How does a small helical protein grip a surface where greasy side chains sit among acids and exposed backbone? The nonpolar parts call for a close fit, while any polar group stripped of water needs a new partner. This site belongs to the transcription elongation factor GreA from Actinomycetota. All structures and changes in binding here come from computation, not measurement.

Target sequence: MTEQSEYLTESQRATLEAELAELEGPRRAQVVQAIRTAREHGDLSENFEYHAAKNEQGLLEARIRTLRARLLNAVTIDESEVVQGAIAAGSIVELELDAGERMEVEISSVGGPGTVSPESPLGRALAGHEAGDEVAVEAPGGAWSARIRSVRRG

Starting binder: SAVENLSPEERRELRRQIKLLLILKTLNTPPGDLSLAEIFRMIVRAVMREVPPEYRDEVREVAREFFSEEYGGAAAEAAAAAAQ

In silico complex, binder last:
């Protein structure tokens, strides 16, 4: 069985882990308390309060499941492997497509094997982005999605 | 033919490299007024200029598979046939 991978820096991973901890701890406790409070008052408005709290619980638990799956399938990359700054002419960019294909391209107006014009659909979609971003590329027959794994200077 | 002299692993790597070139050329092609068949023929010809000529038949086979997977068999066959 092949797992899909999401590439995260340590700092991006820590951000997701902090959100998960907040949802699993304080936020879940707030929602449980709201459900309990709606039941304890026992008035006619309880139906609306109870249903709202149950709906919030469902949304919370769905988000928790999503964050857990992302973190379980994530591959941590070293921040030192990431070139600081935005993609521009002269950048060498490592891409991963949705089906898992990996390729390296150079942003160049001069052409050559493996080069991408800054004015092409892929070049325009990449311009200004950084490692870790996901971009959509408008191509013949429909849009493609690409994740930027790394950027370095050529 | 040079393809017949490749090991199975070498042929698999050649096919992977051809697919990556097809993807790259597709992502470099702006949408426009040309038909998809014309665009695919342009893409296949561009890939053939970057691949040694002894592998042209392999480029056609990989292109047929790639474009059929993405866009349907009739368009893929037309593009592959017109390229050589």
């Amino acid at each position: 069985m092949t797992e899909q991978s999401e590439y995260l820096t340590e700092s991006q991973r820590a951000t997701l882990e902090a959100e998960l901890a907040e949802l699993e701890g304080p936020r879940r406790a707030q929602v449980v308390q709201a459900i309990r409070t709606a039941r304890e008052h026992g008035d006619l408005s309880e139906n609306f309060e109870y249903h709202a709290a149950k709906n919030e619980q469902g949304l919370l638990e769905a988000r928790i499941r999503t964050l857990r799956a992302r973190l379980l399938n994530a591959v941590t990359i070293d921040e030192s492997e990431v070139v600081q700054g935005a993609i521009a002419a002269g950048s060498i960019v490592e891409l991963e497509l949705d089906a898992g294909e990996r390729m390296e391209v150079e942003i160049s107006s001069v052409g050559g094997p493996g080069t991408v014009s800054p004015e092409s659909p892929l070049g325009r979609a990449l311009a200004g982005h950084e490692a870790g971003d996901e971009v959509a590329v408008e191509a013949p027959g429909g849009a493609w999605s690409a994740r930027i794994r790394s950027v370095r200077r050529g | 033919s040079a393809v017949e002299n490749l090991s199975p692993e070498e042929r698999r790597e050649l096919r992977r490299q051809i697919k990556l070139l097809l993807i790259l050329k597709t992502l470099n092609t702006p949408p426009g007024d040309l038909s998809l068949a014309e665009i695919f023929r342009m893409i296949v010809r561009a890939v053939m200029r970057e691949v040694p000529p002894e592998y042209r038949d392999e480029v056609r086979e990989v292109a047929r598979e790639f474009f059929s997977e993405e866009y349907g068999g009739a368009a893929a066959e037309a593009a592959a046939a017109a390229a050589q």

## Round 1

Q: The binder's L20, P30 and F66 rest on target E101, P121 and W144, respectively. What do L20T, P30R and F66D do?

A: Predicted affinity is far lower, with no reliable pose. Making all these nonpolar contacts polar probably costs too much burial.

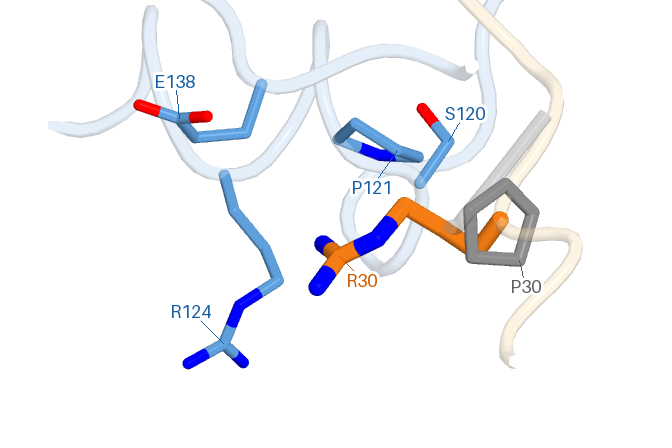
P30R overlaid on the earlier pose near target P121 and R124, with the old side chain gray, the new orange and target residues blue. Here and below, any dashes link polar atoms that lie close in one sampled model; the description keeps to bonds found in a majority of the models.

## Round 2

Q: K19 pairs with target E101, L24 touches target M103 and G114, N28 hydrogen-bonds to target S120, and E70 meets target W144. How do K19I, L24F, N28D and E70S fare?

A: They underperform badly in silico, and the placement is uncertain. Losing a salt bridge while adding an acid may contribute.

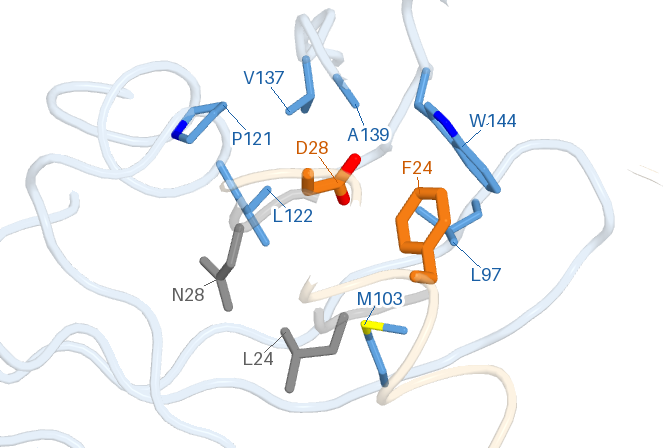
N28D and L24F overlaid on the earlier pose, with target M103, P121 and L122.

## Round 3

Q: I23 nestles among target L97, E101, M103 and W144. What about I23V?

A: It comes out behind in the prediction, without a dependable pose. Valine, a carbon shorter, probably underfills this patch.

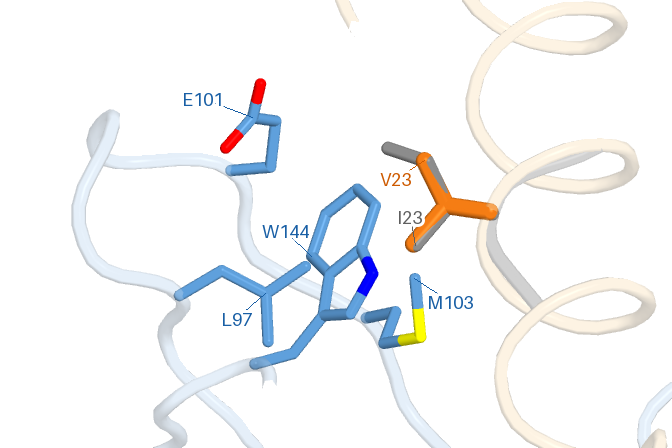
I23V overlaid on the earlier pose, with target L97, M103 and W144.

## Round 4

Q: I39 leans on target P140, and Y71 hydrogen-bonds to that proline's backbone. What follows from I39Y and Y71F?

A: The pair is predicted to destabilize the complex greatly, leaving its geometry unresolved. Crowding at 39 or the missing hydroxyl at 71 could be responsible.

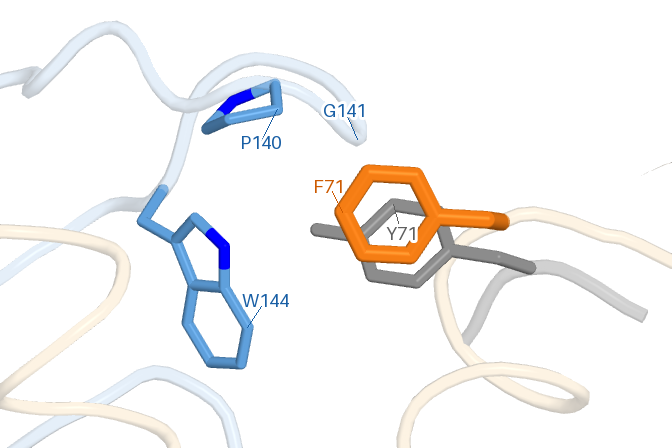
Y71F beside target P140, G141 and W144.

## Round 5

Q: L27 lies against target L97, L122, V137 and W144, while N28, T29 and F66 meet target S120, P140 and W144. How do L27V, N28D, T29I and F66Y compare?

A: Predicted affinity drops sharply, and no trustworthy pose emerges. Shortening the well-surrounded leucine is one suspect among several.

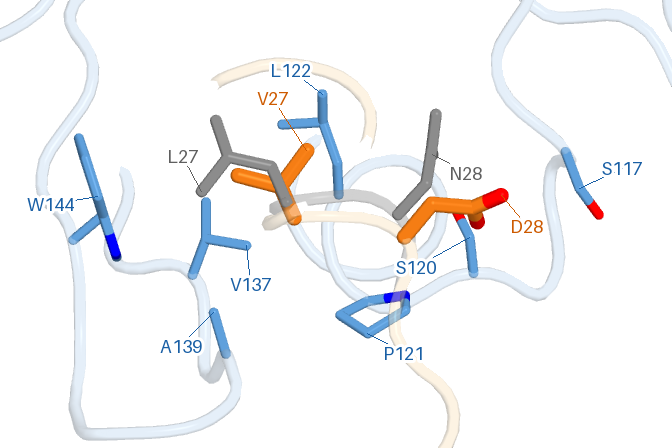
L27V and N28D overlaid on the earlier pose, with target S120, L122 and V137.

## Round 6

Q: I23 and E70 both touch target W144, and Y71 holds target P140 and G141. What happens with I23H, E70L and Y71V?

A: They are predicted to diminish binding severely, with no clear docking. Polar histidine may suit the greasy patch poorly, and valine cannot make tyrosine's hydrogen bond.

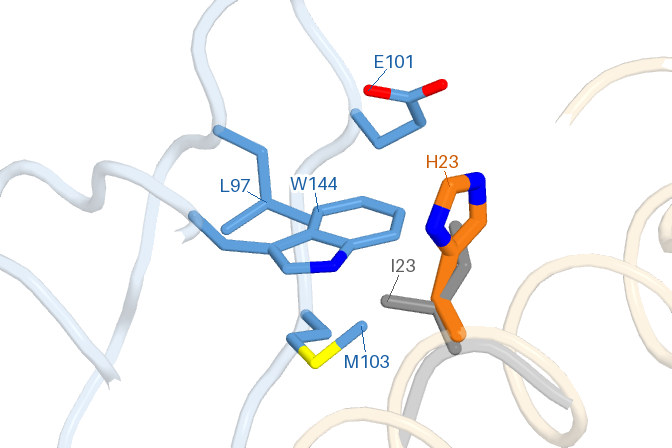
I23H overlaid on the earlier pose, with target L97, M103 and W144.

## Round 7

Q: T29, in a binder loop, sits against target P140. What does T29R do?

A: It underperforms in silico and lacks a reliable pose. A long, charged chain may fit against proline less neatly than compact threonine.

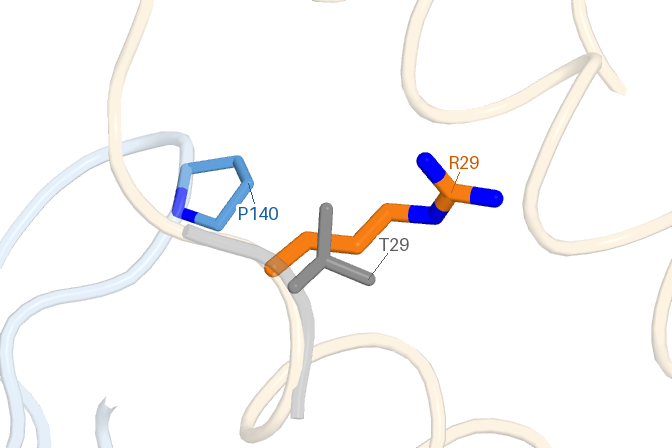
T29R beside target P140.

## Round 8

Q: I39 touches target P140, and E70 touches target W144. Where do I39V and E70K lead?

A: Predicted affinity is higher, making this the running best. Both contacts persist, K70 forms a salt bridge with target D98, and Y71 gains a hydrogen bond to target W144. Reversing the charge near an acid is the likely benefit, though neither swap is tested alone.

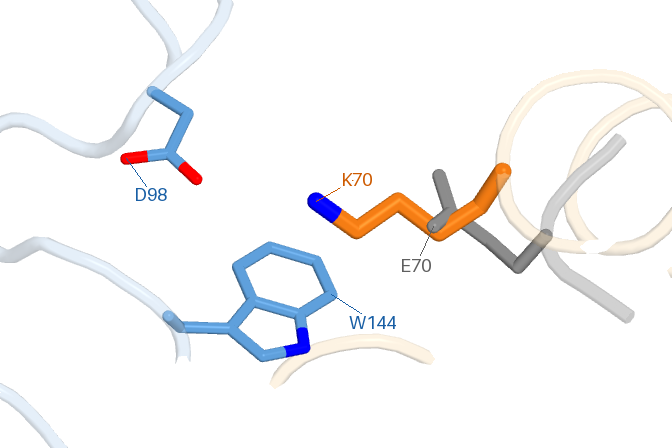
E70K with target D98 and W144.

## Round 9

Q: N28 hydrogen-bonds to target S120. What comes of lengthening it with N28Q?

A: The swap is predicted to boost binding and is kept. Q28 hydrogen-bonds to the backbone of target T115 and S117 and rests on target V116 and S120. The extra methylene probably brings its amide within reach of that backbone.

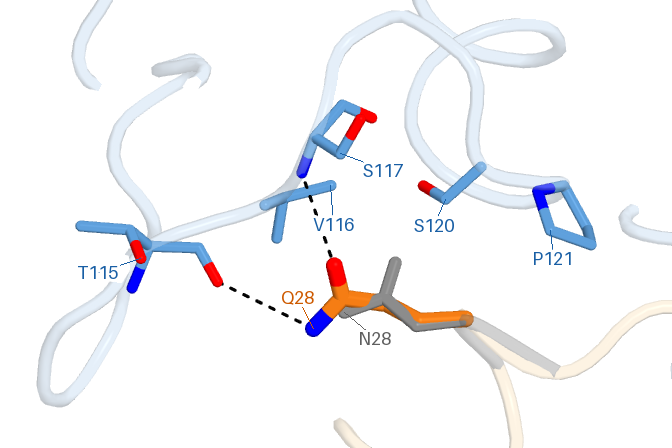
N28Q with target T115, S117 and S120, the old binder overlaid on the new pose.

## Round 10

Q: T26 grazes target A139, P140 and W144, and L27 occupies the patch around target L122. How do T26I and L27Y perform?

A: They come out behind in the prediction. I26 meets target W144, and Y27 adds backbone hydrogen bonds to target D98 and S145. However, I23 loses target M103 and W144, and Y71 its bond to target P140, suggesting that the added bulk displaces other contacts.

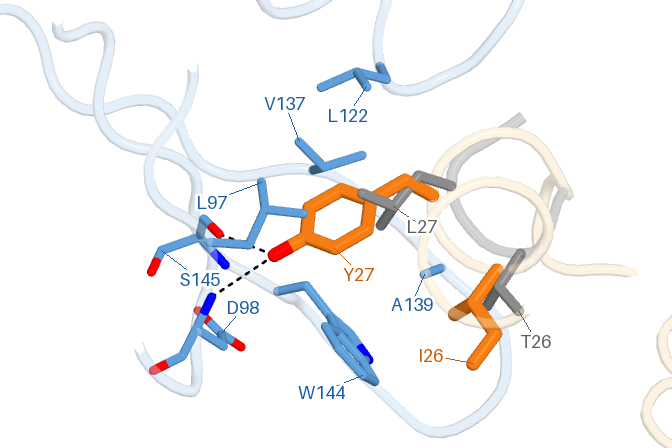
L27Y and T26I with target D98, L122, W144 and S145.

## Round 11

Q: I23 contacts target L97, E101, M103 and W144, and L36 covers target P140 and G141. What about I23L with L36V?

A: Predicted affinity is lower. L23 loses target E101, and V36 only brushes target G141. Uncovering the proline loop plausibly outweighs new packing between Y71 and target W144.

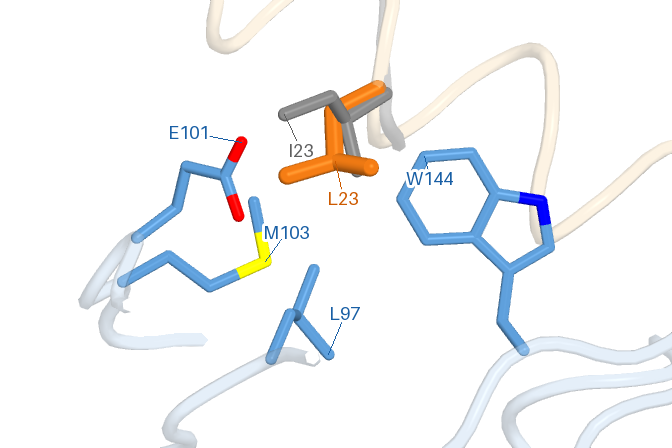
I23L among target L97, E101, M103 and W144.

## Round 12

Q: The binder's A2, M48 and A76 make no lasting target contact. Do A2G, M48L and A76G matter?

A: Together they outperform the running best in silico and carry forward. The new residues make no steady contact either, so the interface does not explain the gain.

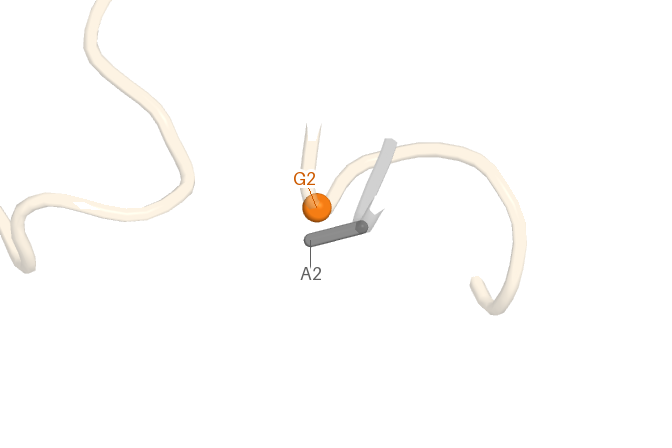
A2G, the old binder overlaid on the new pose, with no target residue close enough to draw.

## Round 13

Q: L24 touches target G114, L27 sits by target L122, and Q28 bonds to the target backbone. What do L24E, L27D and Q28M bring?

A: They are predicted to destabilize the complex heavily, leaving no credible pose. Burying aspartate among nonpolar groups is probably costly, and methionine cannot replace the amide's bonds.

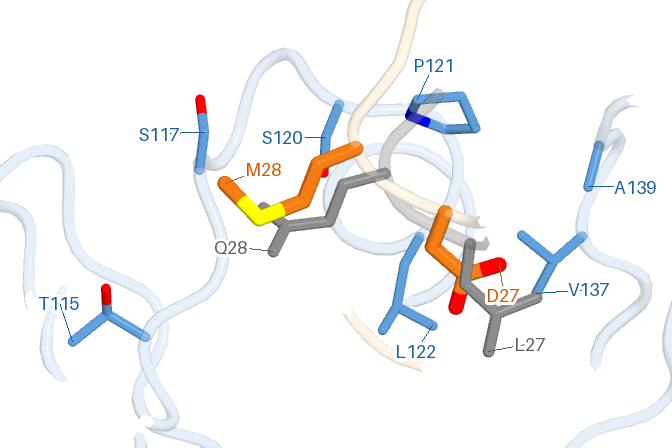
L27D and Q28M overlaid on the earlier pose, with target S117, L122 and V137.

## Round 14

Q: T26 skims target A139, P140 and W144, while Y71 touches target G141 and bonds to target W144. How do T26F and Y71L fare?

A: The variant underperforms in silico. F26 settles on the residues threonine skimmed, but L71 loses steady contact, apparently the greater effect.

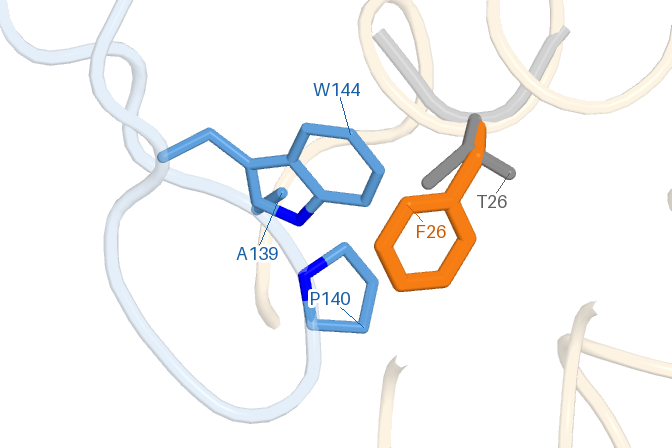
T26F with target A139, P140 and W144, the old binder overlaid on the new pose.

## Round 15

Q: T26 remains peripheral, P30 rests on target P121, and S35 and A81 lack steady contacts. What follows from T26I, P30Y, S35P and A81E?

A: This set comes out ahead in the prediction and becomes the running best. Y30 lies on target S120 and P121, hydrogen-bonding to target R124 and the backbone of target E119. The other swaps add no contacts, so tyrosine is the likeliest contributor, though it is not isolated.

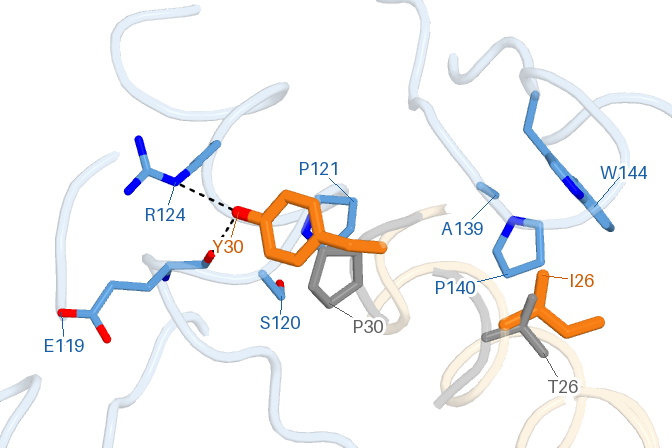
P30Y and T26I with target E119, P121, R124 and W144.

## Round 16

Q: R16 grazes target R102, and I23 meets target E101, M103 and W144. What do R16Q and I23Y do?

A: They are predicted to diminish binding. Q16 loses touch, and Y23 trades target M103 for L97, although Y71 gains contacts. The ring may fit this patch less well than isoleucine.

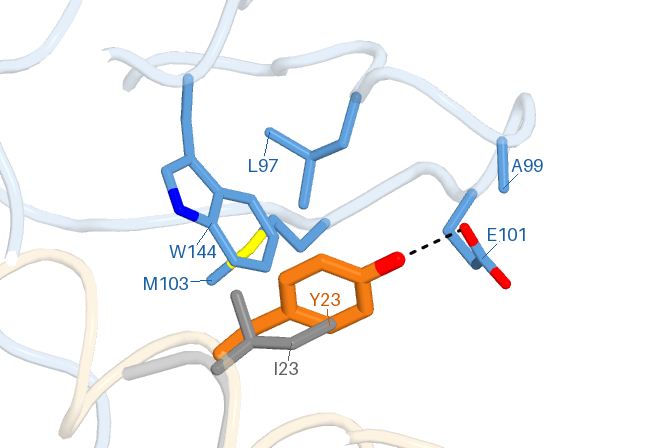
I23Y with target L97, M103 and W144, the old binder overlaid on the new pose.

## Round 17

Q: F66 packs against target W144, to which Y71 hydrogen-bonds. How do F66D and Y71W compare?

A: Predicted affinity falls. W71 lies against target G141 and W144 and bonds to the glycine's backbone, but D66 disengages. Losing phenylalanine's cover over the target tryptophan is a plausible cost.

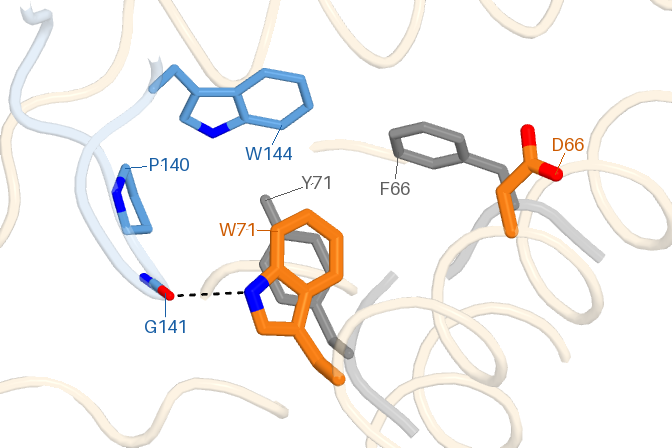
Y71W and F66D near target G141 and W144.

## Round 18

Q: I23 adjoins target M103 and W144, and Q28 bonds to the backbone of target T115 and S117. What about I23L and Q28H?

A: The pair comes out behind in the prediction. L23 keeps its neighbours and adds target L97, while H28 bonds only to target S117. The lost bond to target T115 may explain the decline.

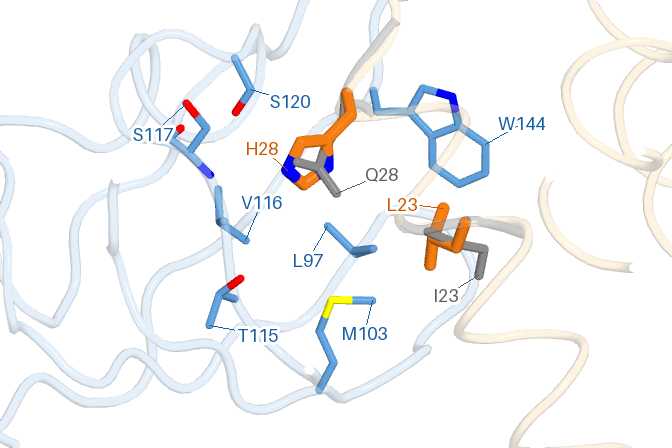
Q28H and I23L with target M103, T115 and S117, the old binder overlaid on the new pose.

## Round 19

Q: L27 spans the patch around target L122, Q28 holds the target backbone, and K70 pairs with target D98. Where do L27I, Q28N and K70W lead?

A: Predicted affinity is much lower. I27 loses target L97, V137 and the backbone bond to target L122; N28 bonds only to target S120; and W70 abandons the salt bridge for target L59 and A99. These losses probably compound.

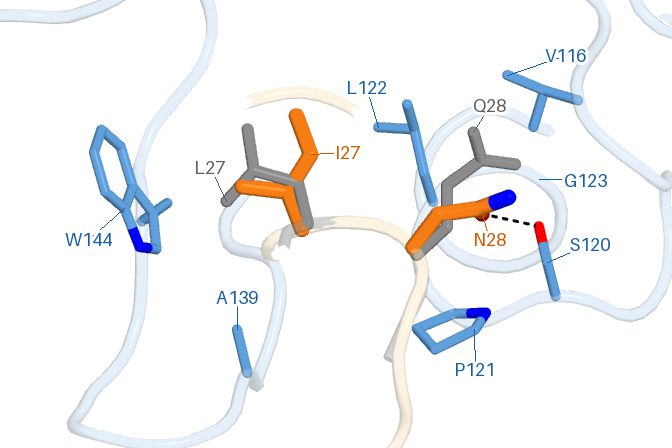
L27I and Q28N with target S120, L122 and W144, the old binder overlaid on the new pose.

## What the target wants

The overall best comes from round 15, combining A2G, T26I, N28Q, P30Y, S35P, I39V, M48L, E70K, A76G and A81E. It far outperforms the starting binder in silico, with a confidently modelled interface.

Final binder: SGVENLSPEERRELRRQIKLLLILKILQTYPGDLPLAEVFRMIVRAVLREVPPEYRDEVREVAREFFSEKYGGAAGEAAAEAAQ

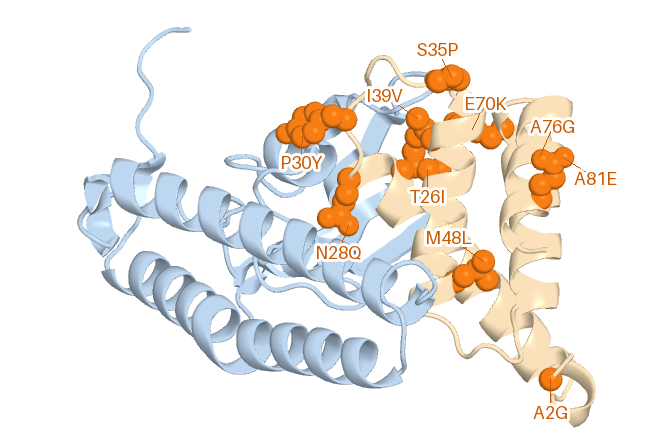
The final complex, target pale blue and binder pale orange, with side chains that differ from the start as orange spheres.

The predictions favor a closely fitted nonpolar core: binder I23 and L27 on the patch formed by target L97, M103, L122, V137 and W144, with binder F66 also covering the tryptophan. Along the target's P140 and G141, they favor compact T29 and V39, a full-length L36, and Y71, whose hydroxyl can bond nearby.

Around that core, they favor polar groups that reach a partner: binder K19 and K70 for target E101 and D98, Q28 for the backbone of target T115 and S117, and Y30 for target E119 and R124. They disfavor shrinking, enlarging or charging the core at 23 and 27, placing acids at 28 or 66, and replacing the tyrosine at 71. Most of these preferences rest on grouped swaps, and only I23V, T29R and N28Q are tested alone.